The site on this actinomycete polyketide cyclase posed an awkward chemical problem: much of it consisted of proline, alanine and valine, which offer little to grip, with aromatic rings toward one end and charged side chains toward the other. A binder had to accommodate all of these.

Target: MWTTGTHVDASPDVVWQILTDLDLWPKWGPTVSRARLTAGPLELGARGTVTTPVGISVPFEITDFEPEHRWAWKVAGIPATAHGVSPQQSGCRVWMSSPVWAPAYLPVLAVAVHRIAEMAEHVNAG

Starting minibinder, 88 residues: GPSKLEELFLAVFKFFFQTFKLLILLKNGKMDKDDKKEFKSIMKEAHDEIKEVDSDDEEELIEKFQKLIRKFNKKMLKLVKKVKAKAQ

This is the structural model for those sequences.
Amino acid sequence: MWTTGTHVDASPDVVWQILTDLDLWPKWGPTVSRARLTAGPLELGARGTVTTPVGISVPFEITDFEPEHRWAWKVAGIPATAHGVSPQQSGCRVWMSSPVWAPAYLPVLAVAVHRIAEMAEHVNAG
Amino acid sequence: GPSKLEELFLAVFKFFFQTFKLLILLKNGKMDKDDKKEFKSIMKEAHDEIKEVDSDDEEELIEKFQKLIRKFNKKMLKLVKKVKAKAQ
């Protein structure tokens, strides 16, 4: 897995909320226009549908879930990205990882972590 | 008009498309050992250079990534053409 991340001058709890609220995914995930769970909360084994900005919908399943720390998924049956937050002495670090065969996806993840940092820091400043 | 983010997506899509072509050629036995090594080298170089990109400004970040992916798209296209020419 290839990883990108950035420092966030906000609480790791705020970042975790942004990472796990599906209504917020389109605001930071440039490849997501909508995301819905089939049922229940976001947790290990949770299933849902993610829709791209061009209107293509694909199923997803949460394959790793550590509350307040990280989650990963498979999309259309293929292991995909991982997403997480790590506490730091001041603030936290938000990070995302892509499969080793897909280094060109890292820029998309880098934009995503940048957006999450901005979102979280705006909440903290308010 | 297409945003800078849309231009980045187009560059990323082109990279994936060329990667897919090479994976098909690899599965069909059309890549020799030197071609496989070059493919892996391009992937590692792309990762290492992408990792070095940094900016506090989203637009600048996207522009830097766009230029970088276009550079690697050229390397990937060259490799795809070389492998296909040898397979004739």

All structures and binding effects here were predicted, and none was measured. Each round applied replacements to the baseline, meaning the best design so far. Replaced residues always belonged to the binder.

## Round 1

Asp57Thr changed a loop residue that grazed target His114, and Ile62Asn a helix 3 residue that grazed target Val111. The variant's predicted affinity decreased, and the baseline stayed. No reliable bound structure emerged, and such faint original contacts did not explain the loss.

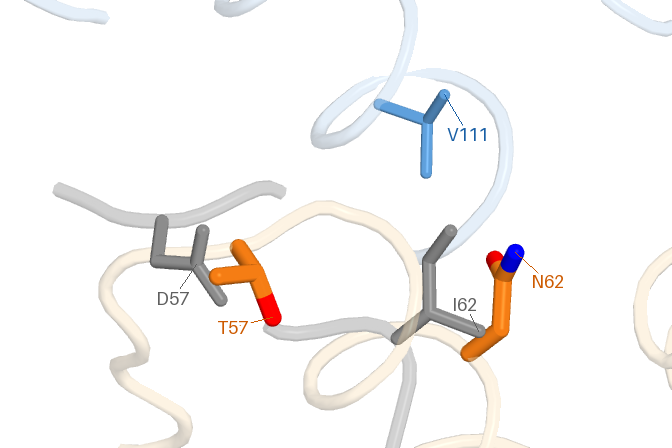
Ile62Asn and Asp57Thr are shown with target Val111, with old side chains in gray, new ones in orange and target residues in blue. Dashes in these pictures mark polar contacts in a single prediction; the description keeps to bonds found in a majority of the models.

## Round 2

His47Ser shortened a helix 2 residue resting against target Trp2 and Leu106, while Asp56Ser changed a loop residue brushing target His114. The pair made predicted binding essentially no different and was not kept. Ser47 retained Trp2 but lost Leu106, and Ser56 skimmed target His114 and Glu118. The imidazole ring seemed dispensable in this setting.

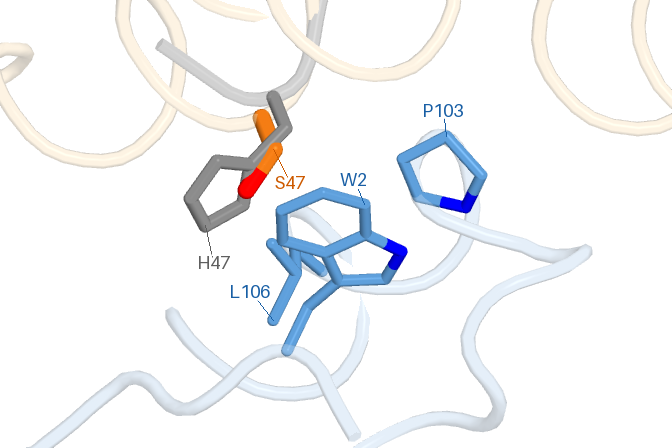
His47Ser is shown with target Trp2, Pro103 and Leu106.

## Round 3

Leu61Val shortened a helix 3 side chain lying against target His114. Applied to the baseline, it disfavored predicted binding and was dropped. The complex could not be modelled with confidence. Valine has less reach than leucine and suits helices less well, and either could have mattered.

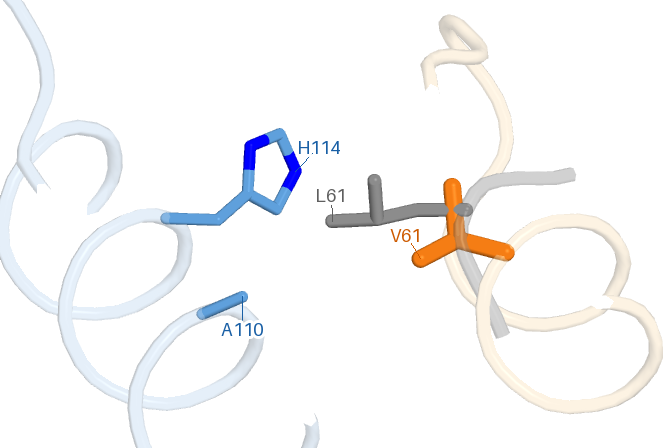
Leu61Val is shown with target Ala110 and His114.

## Round 4

Val12Thr added a hydroxyl where helix 1 met target Ala104. Glu58Gln neutralized a helix 3 residue that touched target Val111 and His114 and formed a salt bridge with Arg115. I'd call this pair a heavy loser for predicted binding, and it was discarded. No dependable pose remained. Losing the charge pair and burying a polar group were both plausible costs.

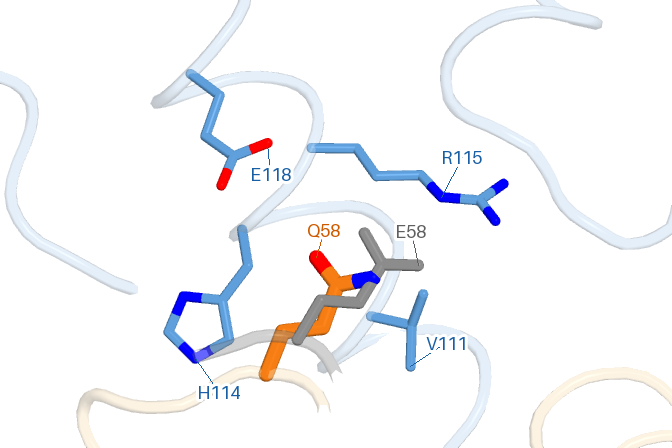
Glu58Gln is shown with target Val111, His114, Arg115 and Glu118.

## Round 5

Ile50Val trimmed a helix 2 residue covering target Leu106 and Pro107, and Asp56Ser again changed the loop near target His114. The variant was predicted to bind about as well as the baseline, which stayed. Val50 still reached both partners, suggesting that a smaller hydrophobe sufficed, while Ser56 remained peripheral.

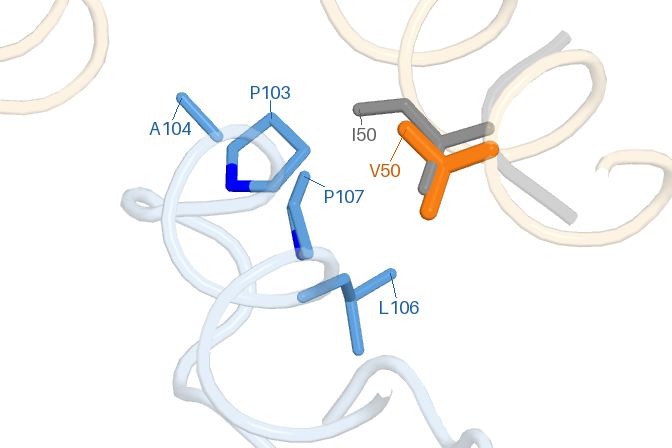
Ile50Val is shown with target Pro103, Ala104, Leu106 and Pro107.

## Round 6

Phe16Met removed a helix 1 ring from target Ala102 and Tyr105, and Lys51Asn changed a helix 2 residue with no lasting target contact. Computed affinity increased, and both replacements entered the baseline.

Asn51 hydrogen-bonded to target Thr4 and the backbone of Thr3, whereas Met16 only brushed target Trp101, Ala102 and Tyr105. Binder Val12 gained target Tyr105, although binder Leu5 and Phe15 lost contacts. A short amide meeting the target's strand seemed the likelier benefit, but neither replacement was tested alone.

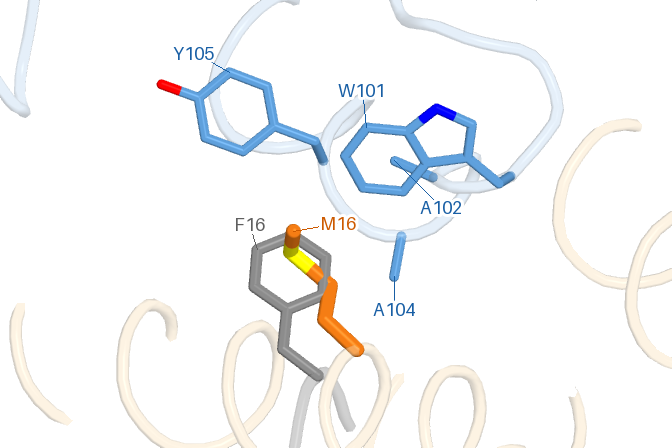
Phe16Met is shown with target Trp101, Ala102, Ala104 and Tyr105.

## Round 7

Ile50Thr put a hydroxyl where the binder covered target Leu106 and Pro107, and Phe65Val removed a helix 3 ring from target Pro107 and Ala110. Applied to the baseline, they strongly disfavored predicted binding and were rejected. The binder could not be placed reliably. Since valine had been tolerated at position 50, I suspected the added polarity, the missing ring or both.

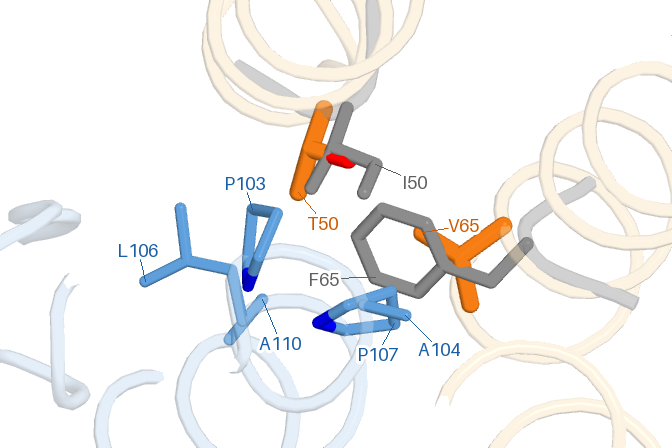
Ile50Thr and Phe65Val are shown with target residues including Leu106, Pro107 and Ala110.

## Round 8

Leu61Val returned on the updated baseline, where the leucine still leaned on target His114. I'd call it a loser for predicted binding here too, and leucine stayed. Val61 made no persistent contact with the target, supporting the idea that this position needed reach.

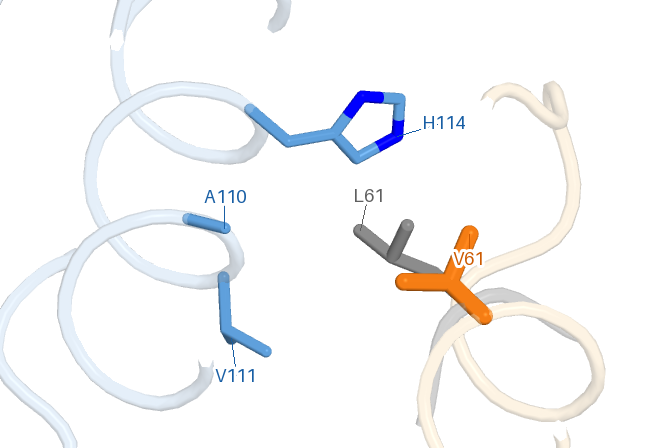
Leu61Val is shown with target Ala110, Val111 and His114.

## Round 9

Leu23Phe enlarged a helix 1 residue that only just reached target Trp101, and Ala46Leu enlarged a helix 2 residue without a consistent target partner. The variant was expected to bind more avidly than the baseline and replaced it.

Phe23 settled against Trp101, and Leu46 covered target Pro103 and Ala104. Binder Leu5 regained target Pro30, binder Met43 reached target Trp2, and binder His47 hydrogen-bonded to the target's Thr3 backbone. The larger hydrophobes probably filled gaps, though their separate shares were unknown.

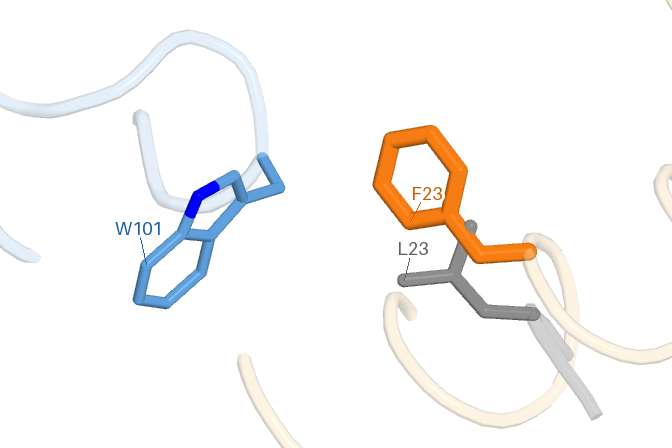
Leu23Phe is shown with target Trp101.

## Round 10

Leu46Met changed the residue over target Pro103 and Ala104, while Glu58Asp shortened the acid touching target Val111 and Arg115. Predicted affinity decreased, so neither was kept.

Met46 held the same partners. Asp58 preserved the Arg115 salt bridge but lost the nonpolar packing, and binder Ile69 left target Ala104, although binder Leu61 picked up Val111. Glutamate's extra methylene may have mattered alongside its charge, but methionine's flexibility could also have carried a cost.

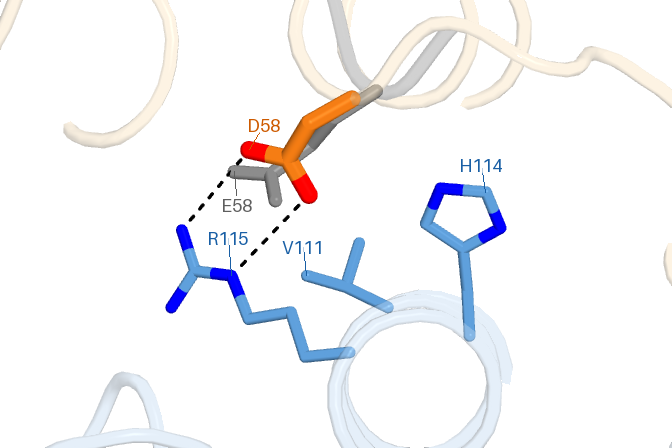
Glu58Asp is shown with target Val111, His114 and Arg115.

## Round 11

His47Met replaced a residue that touched target Trp2 and Leu106 and hydrogen-bonded to the Thr3 backbone. Leu61His introduced a polar ring where leucine met target His114. Together they made modelled binding much weaker and were discarded.

Met47 lay against target Trp2, Pro103 and Leu106, but the hydrogen bond vanished, as did those from binder Asn51 to the target's strand. His61 hardly reached His114. The added nonpolar contact apparently could not repay these losses.

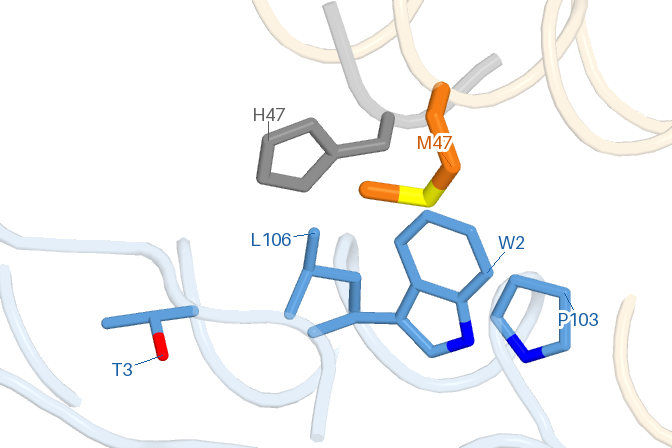
His47Met is shown with target Trp2, Thr3, Pro103 and Leu106.

## Round 12

Leu8Asn made a helix 1 contact with target Pro107 polar, and Ile69Met changed a helix 3 residue touching target Ala104 and Pro107. The variant was predicted to bind less avidly than the baseline and was set aside. Asn8 disengaged and Met69 kept only Pro107, although binder Glu58 gained target His114. Thinner coverage of this nonpolar patch was a likely cause.

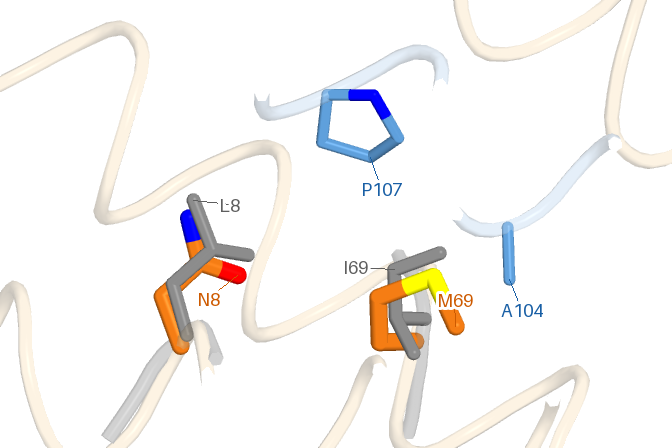
Ile69Met and Leu8Asn are shown with target Ala104 and Pro107.

## Round 13

Val12Trp enlarged a residue nestled against target Ala104 and Tyr105, and Ile62Pro changed one in glancing contact with target Val111. Computed affinity fell sharply, leaving the baseline unchanged. There was no trustworthy complex to inspect. Tryptophan may have crowded the interface, while proline, lacking a backbone NH, may have disrupted helix 3.

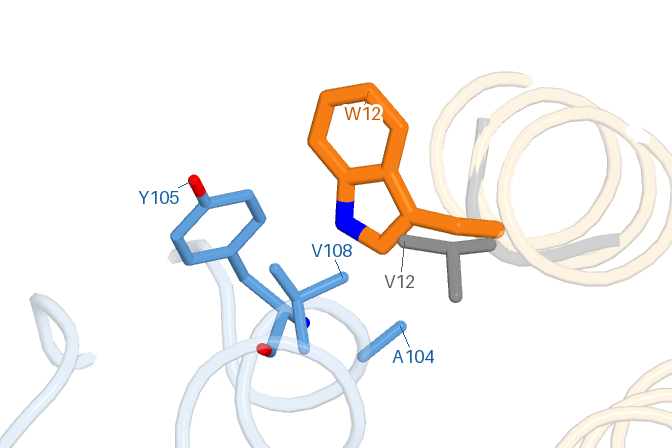
Val12Trp is shown with target Ala104, Tyr105 and Val108.

## Round 14

Thr19Glu put a longer, charged side chain on helix 1, where threonine had only skimmed target Trp101. Applied to the baseline, it strongly favored predicted binding and was carried forward.

Glu19 ran along target Ala102, Pro103 and Ala104 and hydrogen-bonded to the Ala104 backbone. That alanine sat in the first turn of a helix, where NH groups lack their usual partners, so the carboxylate plausibly capped the helix and complemented its partial positive charge. Binder Phe13 and Glu58 also gained contacts, while binder Leu5 and Val12 lost some.

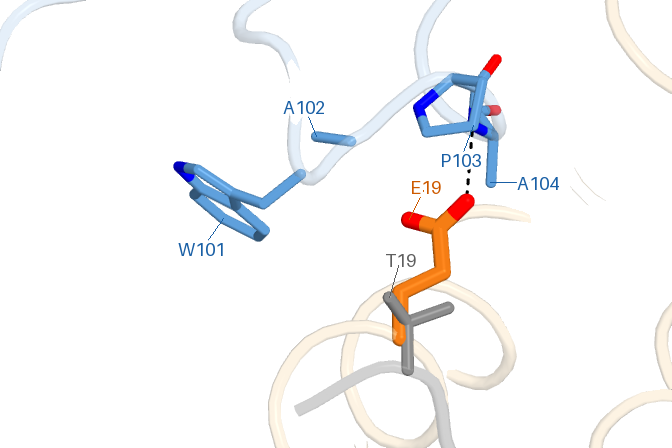
Thr19Glu is shown with target Trp101, Ala102, Pro103 and Ala104.

## Round 15

Phe9Leu shrank a helix 1 residue touching target Pro30, Thr31 and Val108, and Leu61Met lengthened the one beside target His114. I'd call the pair a winner for predicted binding, and it joined the baseline.

Leu9 kept Pro30 and Val108, while binder Phe13 took over Thr31 and binder Leu5 returned to Pro30. Met61 spanned target Ala110 and His114, as binder Glu58 left the latter. This fitted a preference for nonpolar reach at position 61, though Leu9 could have contributed too.

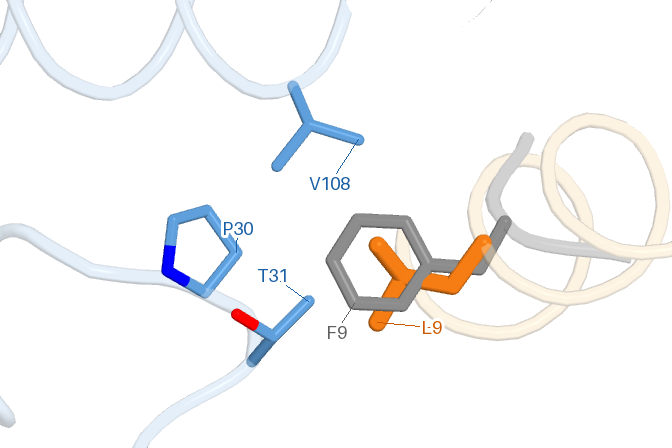
Phe9Leu is shown with target Pro30, Thr31 and Val108.

## Round 16

Glu19Ile substituted a hydrophobe for the acid that lay along target Trp101 through Ala104 and bonded to the Ala104 backbone. The variant was expected to bind less avidly than the baseline, so glutamate stayed. Ile19 touched only target Pro103, and binder Met16 and Phe20 lost Trp101. Isoleucine's side chain could not accept a hydrogen bond, consistent with the capping explanation.

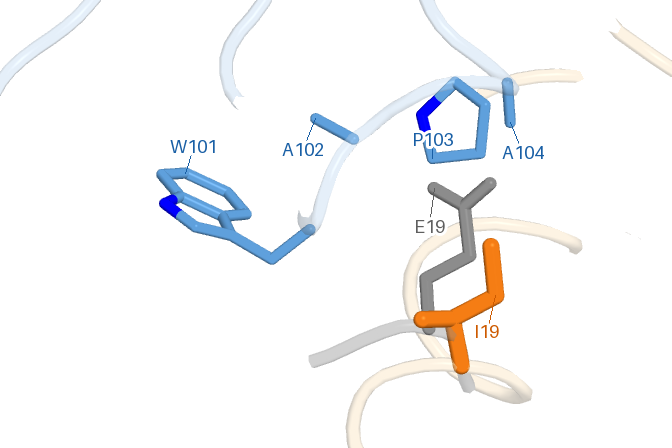
Glu19Ile is shown with target Trp101, Ala102, Pro103 and Ala104.

## What the predictions favored

The best design came from round 15 and was predicted to bind far better than the start. It carried Phe9Leu, Phe16Met, Thr19Glu, Leu23Phe, Ala46Leu, Lys51Asn and Leu61Met.

Final sequence: GPSKLEELLLAVFKFMFQEFKLFILLKNGKMDKDDKKEFKSIMKELHDEINEVDSDDEEEMIEKFQKLIRKFNKKMLKLVKKVKAKAQ

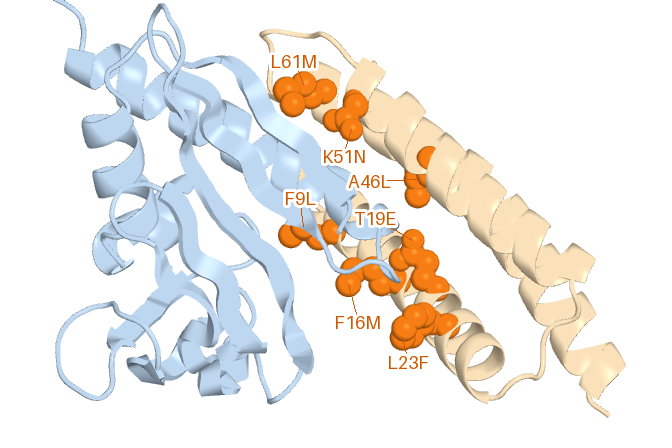
The whole final complex is shown with the target in pale blue, the binder in pale orange and side chains that differ from the start as orange spheres.

The predictions favored broad nonpolar coverage of the target from Pro103 to Ala110, supplied by binder Leu8, Val12, Leu46, Ile50, Phe65 and Ile69. Around that center, they favored designs with an aromatic at binder position 23 against target Trp101, leucine at 9 against target Pro30 and Val108, and a long hydrophobe at 61 against target His114.

They also favored well-placed polar groups. Binder Glu19 at the target's Ala104 backbone had the clearest support, having been tested alone. Binder Asn51 at target Thr3 and Thr4, and binder Glu58 at target Arg115, rested on paired replacements.

Valine at binder position 61 and isoleucine in place of Glu19 were each disfavored. With less certainty about individual blame, the predictions also argued against polar or much smaller residues over target Pro107, shortening or neutralizing binder Glu58, losing the hydrogen bonds to the target's strand, a bulky ring at binder position 12, and proline within helix 3.